# Tuning a minibinder against a YCII-related protein

The starting design is a 74-residue minibinder with three helices, and it has no reliably predicted position on its target, a YCII-related domain-containing protein from the Terrabacteria group.

Starting design: GGSPAQQALFANALKTLGMYIRVYKKRPDKIDELVRLWDKQLETYRGLGLSDEKIAELQRRFDARLAELRAANQ

Target, possibly one domain of the full protein: MRYLVSVIDDKSNPGSTDRQPAISAFNERLIAEGYWVFAGGLADTDTATVIDNRGEQAVFSDGPFVESKEYLAGVWVWEAPDLDVALKLAAEASKVCDRKIEVRPFQ

Co-folded model of the target and the binder:
């Protein structure tokens, strides 16, 4: 089963420590153990564009679809046997990233 | 070349290639597994819309890294 695993950051309390060495080691472990499908860091929310073309004209708006102090800093896709395994890995990921992690199953 | 979306996906794929090589540098007895996993990973990038040109370039780079890895394990 696949899971979207989102790394959540906070504009009012951003991480201050360089976490890249620990994140790289965690990714390599995920690959070695067969969980890693995809990962990508996201650019700042000010680079986002919202497009709404459900009406008669397309509306293009700068910024994220919702203003929030919390935002996605990056995402993973994991393949895991069940949610319990995904949640145990996500608890480790939260410590490694020093950030909140959201786990959401794909359908 | 390519679009910004193609370039971003390709850059991500190059980072992923590096991670696979680093993992399997520590596992010289598992090189056949690396080859199978990378083939599966290329199908993932194709499904995400990476162009055939970029897929072929990833394959060339993987082959070069694989040859270096095999030579180091002589």
């Amino acid at each position: 089963m696949r899971y979207l695993v989102s790394v959540i950051d906070d504009k009012s309390n951003p991480g201050s420590t360089d976490r890249q060495p620990a994140i790289s080691a965690f990714n390599e472990r995920l690959i070695a153990e067969g969980y890693w499908v995809f990962a990508g860091g996201l650019a700042d929310t000010d680079t986002a564009t919202v497009i709404d073309n459900r009406g008669e004209q397309a509306v293009f708006s700068d910024g994220p679809f919702v203003e929030s102090k919390e935002y996605l800093a990056g995402v993973w896709v994991w393949e895991a046997p069940d949610l319990d395994v995904a949640l145990k890995l996500a608890a480790e990921a939260s410590k490694v990233c020093d950030r909140k992690i959201e786990v959401r199953p794909f359908q | 070349g390519g679009s910004p979306a193609q370039q971003a996906l390709f850059a991500n794929a190059l980072k992923t290639l590096g991670m696979y090589i680093r993992v399997y540098k520590k596992r010289p007895d598992k090189i056949d597994e690396l080859v199978r996993l990378w083939d599966k990973q290329l199908e993932t990038y194709r499904g995400l819309g990476l162009s055939d040109e970029k897929i072929a370039e990833l394959q060339r780079r993987f082959d070069a890294r694989l040859a270096e890895l095999r030579a180091a394990n002589q």

All structures and mutation effects here are inferred by computation, and none is measured. Mutations are always in the binder. Each variant is built on and compared with the reference, the best design so far.

## 1. What does Arg22Leu do in the first helix?

Arg22Leu is predicted to diminish binding. It trades a long, positively charged side chain for a hydrophobic one. Neither design settles convincingly on the target, so contacts cannot explain the drop.

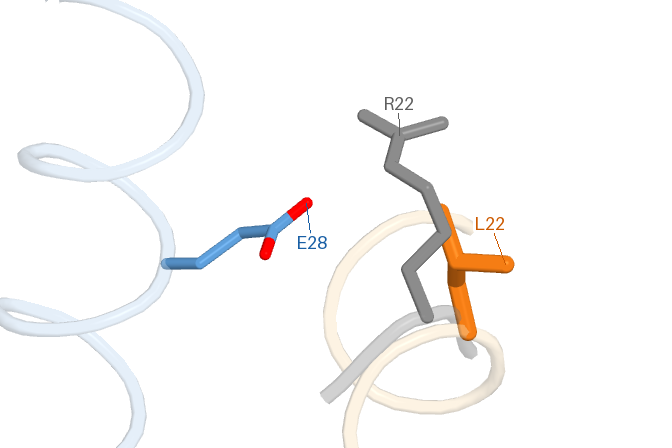
Arg22Leu near target Glu28, with the old side chain in gray, the new one in orange and target residues in blue. Here and below, any dashes link polar atoms that lie close in one sampled model; a bond that most other predictions lack is treated as absent in the text.

## 2. How do Ala13Gly and Asp29Gln fare together?

Their predicted effect is negative. Glycine tends to loosen a helix, here the first, while glutamine removes a negative charge from the following loop. With the placement still uncertain, either could be responsible.

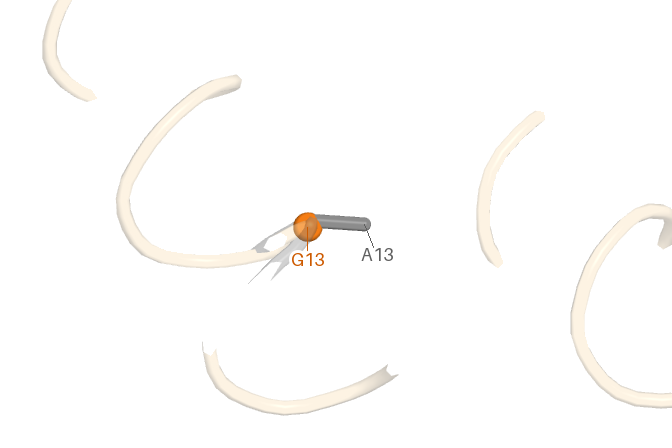
Ala13Gly, with no target residue close enough to be drawn.

## 3. What comes of Arg22Glu with Leu48Glu?

This variant is expected to bind less well. It reverses a charge in the first helix and replaces a hydrophobic side chain with an acid in the second. No dependable interface appears.

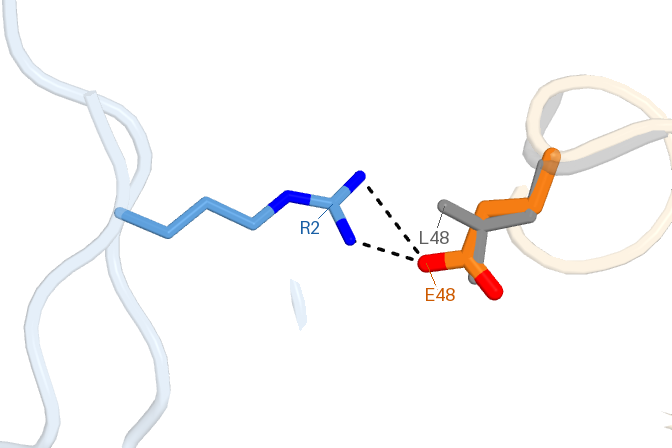
Leu48Glu near target Arg2, with the old binder laid onto the new pose.

## 4. What if Tyr20Phe accompanies Arg22Leu?

Predicted binding again falls below the reference. Both mutations make the first helix more hydrophobic, removing a hydroxyl and a charge, but this is not enough to give the binder a definite site.

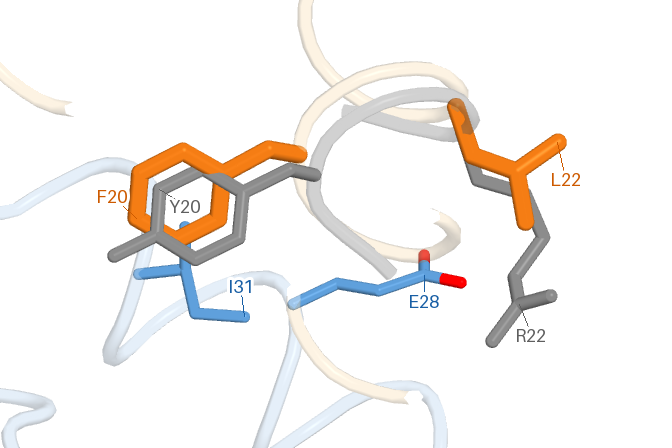
Tyr20Phe and Arg22Leu near target Glu28 and Ile31.

## 5. How does Arg22Pro pair with Gln41Asn?

The pair has a negative predicted effect. Proline lacks the backbone hydrogen donor that the first helix needs, and asparagine shortens an amide in the second. Helix disruption is plausible, but there are no trustworthy contacts to consult.

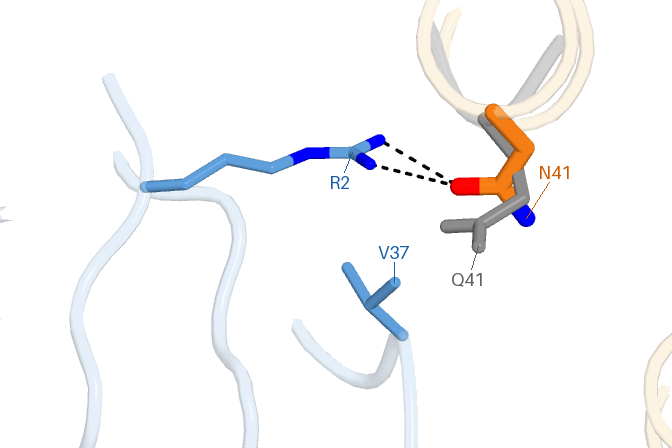
Gln41Asn near target Arg2 and Val37, with the old binder laid onto the new pose.

## 6. What follows from Asn12Ser and Leu48Thr?

Together they are predicted to diminish binding. They put small hydroxyl-bearing side chains into the first and second helices, reducing reach and hydrophobic surface. The binder's position stays unresolved, as does the cause.

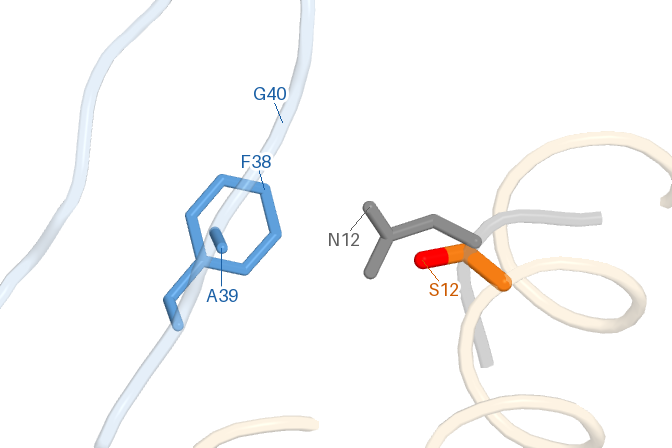
Asn12Ser near target Phe38, Ala39 and Gly40.

## 7. What does Asn12His do alone?

Its predicted effect is negative. Histidine can hydrogen bond, as asparagine can, but uses a bulkier ring. Without a settled interface, it is unclear whether size is the problem.

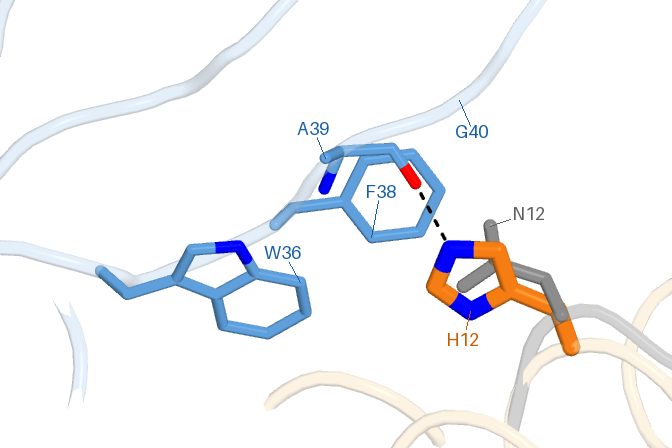
Asn12His near target Trp36, Phe38, Ala39 and Gly40.

## 8. How does the first helix take Met19Ser?

Met19Ser lowers predicted binding. Serine is polar and offers far less surface for packing than methionine, although neither design is placed firmly enough to identify a lost contact.

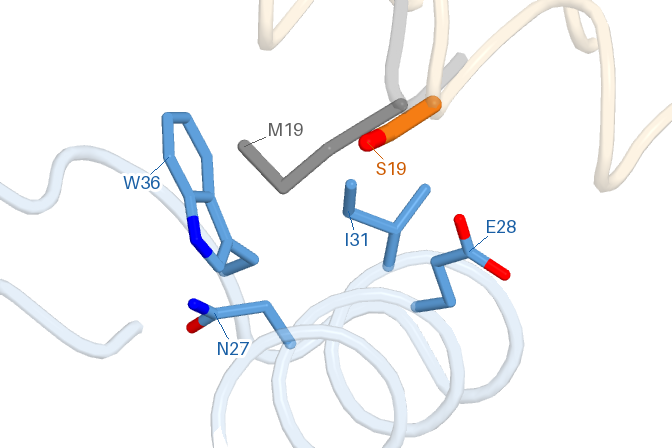
Met19Ser near target Asn27, Glu28, Ile31 and Trp36.

## 9. What happens with Met19Ile and Leu48Lys?

The computed effect is negative, and the starting design remains the reference. Position 19 stays hydrophobic but becomes branched, while position 48 gains a positive charge. No clear binding site emerges to help tell their effects apart.

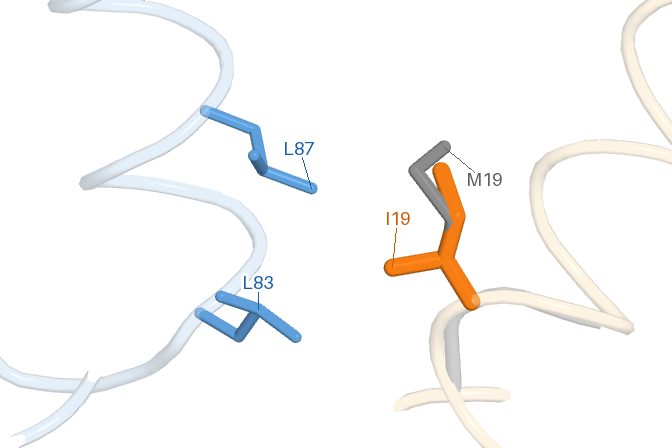
Met19Ile near target Leu83 and Leu87, with the old binder laid onto the new pose.

## 10. What happens with Met19Leu and Lys54Tyr?

This pair is predicted to boost binding greatly, and the variant becomes the reference. The binder now has a well-defined position. Leu19 packs against the target's Asn27 and Ile31, in a helix, and Trp36, in a loop. Tyr54, in the binder's third helix, makes no lasting target contact.

Leucine is less flexible than methionine and plausibly fits this largely hydrophobic patch well. The contacts point toward position 19, but neither mutation is tested alone, so the gain belongs to the pair.

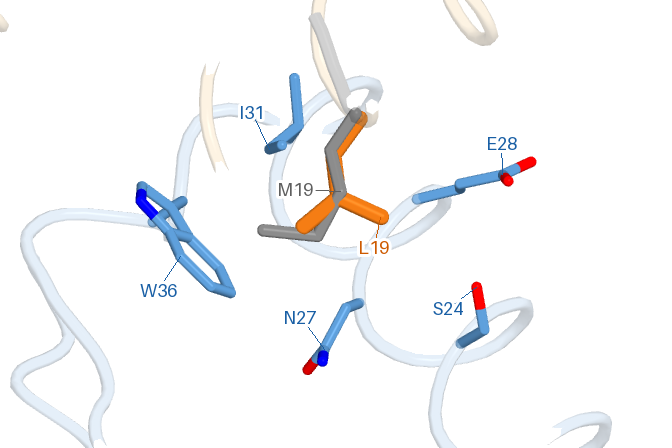
Met19Leu among target Ser24, Asn27, Glu28, Ile31 and Trp36.

## 11. Does Leu19Ile change the picture?

Yes, the predicted effect is strongly negative. Where leucine meets target Asn27, Ile31 and Trp36, its isomer leaves the whole binder without a reliable placement. Isoleucine branches closer to the backbone and favors helices less, which suggests that this position depends on shape as well as hydrophobicity.

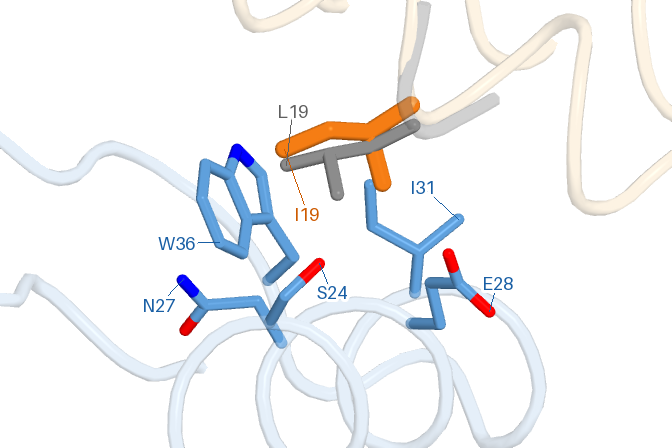
Leu19Ile among target Ser24, Asn27, Glu28, Ile31 and Trp36.

## 12. What does Tyr24Leu do late in the first helix?

Tyr24Leu has a positive predicted effect and is carried into the new reference. The tyrosine only grazes target Ile31, and the leucine has no persistent partner on the target.

Other contacts shift. Binder Arg27 loses its packing and backbone hydrogen bond with target Ala32, and binder Lys30 now bonds to that residue's backbone. Binder Leu37 also comes to rest against target Gly34. The benefit is probably indirect, with the smaller side chain letting the binder settle differently.

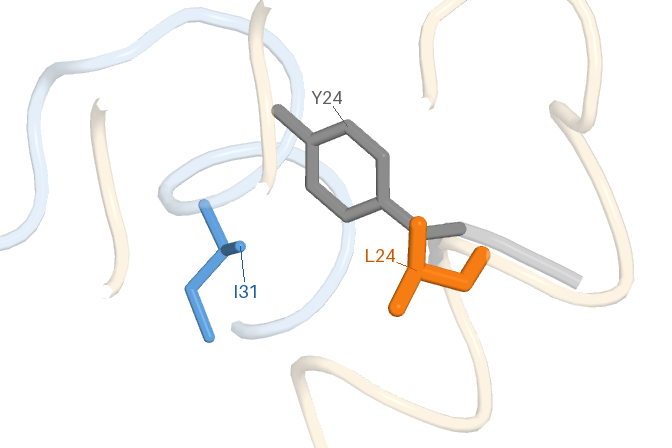
Tyr24Leu near target Ile31.

## 13. How do Leu34Val and Gln41Ala affect the second helix?

Predicted binding drops sharply, and the binder's placement becomes uncertain. In the reference, Leu34 brushes target Ile31, while Gln41 hydrogen bonds to the backbone of target Val37, in a strand. Alanine cannot make that side-chain bond, a plausible cause, but the shorter, branched valine may also contribute.

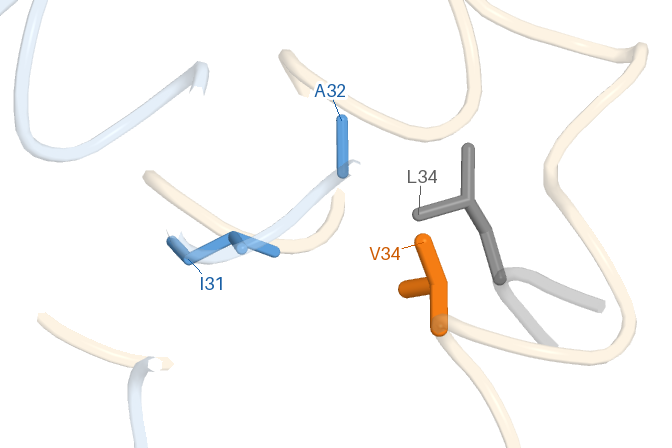
Leu34Val near target Ile31 and Ala32.

## 14. What is the effect of Leu9Ile?

It is predicted to diminish binding. Leu9, early in the first helix, lightly touches target Phe38, whereas isoleucine keeps no regular contact. Binder Gln41 gains a hydrogen bond to target Trp36, yet the net result is a loss. These small changes explain little, though isoleucine may suit the helix less well.

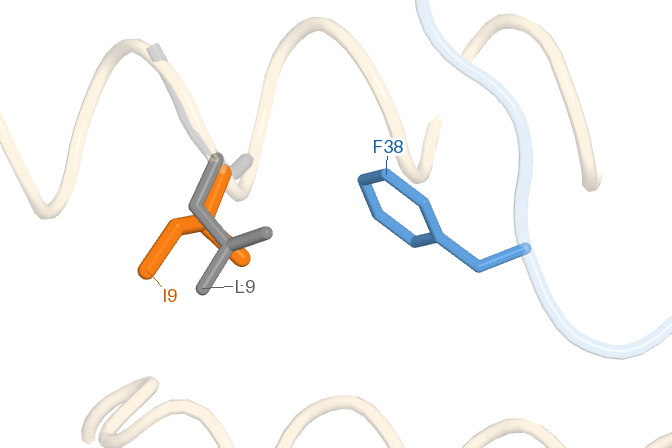
Leu9Ile near target Phe38.

## 15. What do Thr16Ile and Leu34Tyr bring?

They bring a large predicted loss of binding. Before the change, Thr16 in the first helix lies against target Trp36, and Leu34 skims target Ile31. Afterward, no dependable interface remains. Both replacements are larger, so crowding is possible, but neither can be singled out.

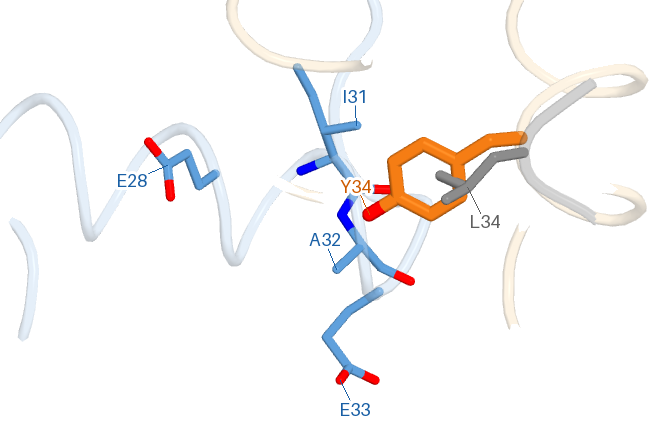
Leu34Tyr near target Glu28, Ile31, Ala32 and Glu33, with the variant laid onto the earlier design's pose.

## 16. How does the interface respond to Arg22Lys and Leu48Ala?

The predicted effect is negative. Arg22 hydrogen bonds to target Ser24 and both packs and forms a salt bridge with target Glu28. Lysine retains only the packing, perhaps because its single amine cannot span partners as arginine's broad, flat tip does. Meanwhile, Ala48 gives up the contact that leucine makes with target Phe38. Either loss could account for the result.

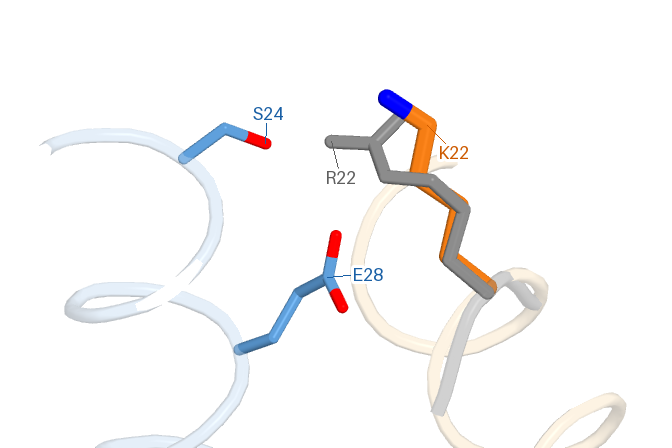
Arg22Lys near target Ser24 and Glu28.

## 17. What about Lys30Arg with Tyr45Arg?

This combination is predicted to diminish binding severely, leaving the binder with no clear position. In the reference, Lys30 reaches from a loop to the backbone of target Ala32, and Tyr45 in the second helix rests on target Phe38. Trading that aromatic pairing for a flexible, charged side chain may be costly, though the loop mutation could matter too.

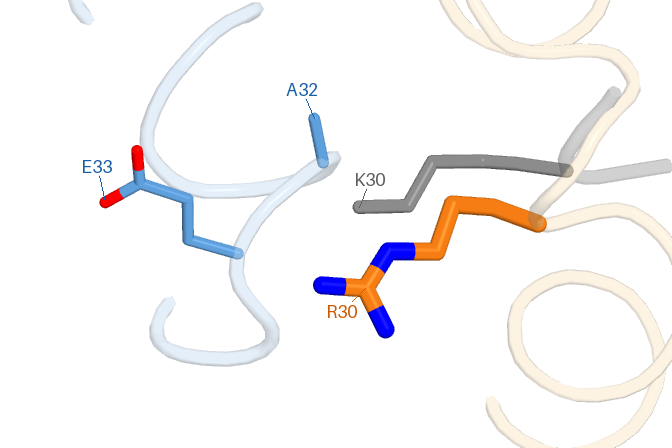
Lys30Arg near target Ala32 and Glu33.

## 18. Where do Leu19Gln and Leu37Tyr lead?

Their predicted effect is strongly negative, so the reference stands. Gln19 keeps leucine's contact with target Ile31 but loses Asn27 and Trp36. Tyr37 still meets target Gly34 and adds Glu33.

Elsewhere, binder Lys30 and Leu34 gain packing on target Ala32 and Ile31, respectively, and binder Thr44 gains a hydrogen bond to target Arg2. Binder Arg22 loses its bond to target Ser24 and its packing on Glu28. A polar amide may suit the hydrophobic patch poorly, though tyrosine could share the blame. New contacts evidently need not make up for lost ones.

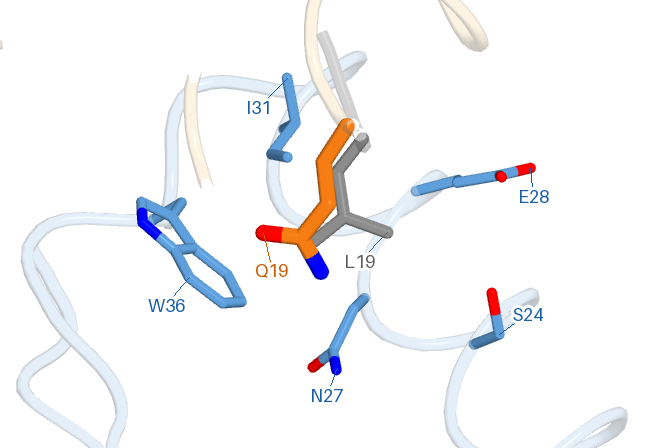
Leu19Gln among target Ser24, Asn27, Glu28, Ile31 and Trp36.

## The resulting design

Variant 12 is the best overall, carrying Met19Leu, Tyr24Leu and Lys54Tyr. It has a confidently modelled interface and is predicted to bind far better than the starting design.

Final design: GGSPAQQALFANALKTLGLYIRVLKKRPDKIDELVRLWDKQLETYRGLGLSDEYIAELQRRFDARLAELRAANQ

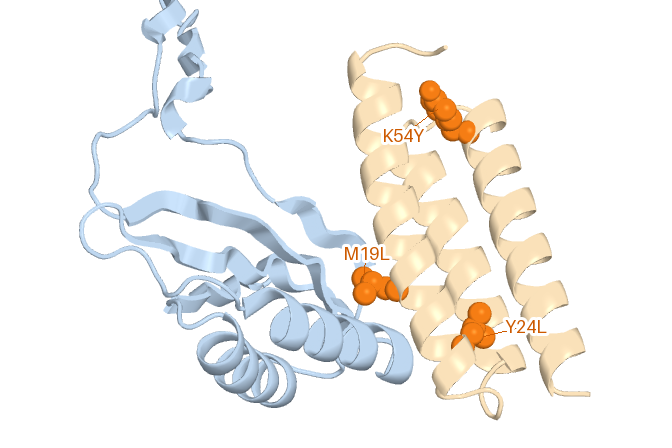
The whole final complex, with the target in pale blue, the binder in pale orange and side chains that differ from the start as orange spheres.

## What this target wants from a binder

The predictions favor leucine at binder position 19, against target Asn27, Ile31 and Trp36. Around it, Thr16 packs on target Trp36, Tyr20 on Ile31, and Val23 on Glu28, Ile31 and Ala32. Target Phe38 offers a second patch, suited to the aromatic Tyr45 and hydrophobic Leu48 and also contacted by Asn12. Binder Leu37 covers target Gly34.

Polar contacts complete the modelled interface. Positively charged Arg22 and Lys26 pair with target Glu28, and the arginine also reaches Ser24. Binder Asn12, Lys30 and Gln41 hydrogen bond to the target backbone at Ala39, Ala32 and Val37, respectively, which suggests keeping polar side chains of similar reach. Most of these assignments rest on contacts and paired mutations, so they are tentative.

Single mutations give the firmest guidance: the predictions favor leucine over tyrosine at position 24 and disfavor isoleucine at 9 and especially 19. Paired mutations also caution against glutamine at 19, stripping side chains away from target Phe38, and removing those that bond to the target's backbone or Glu28.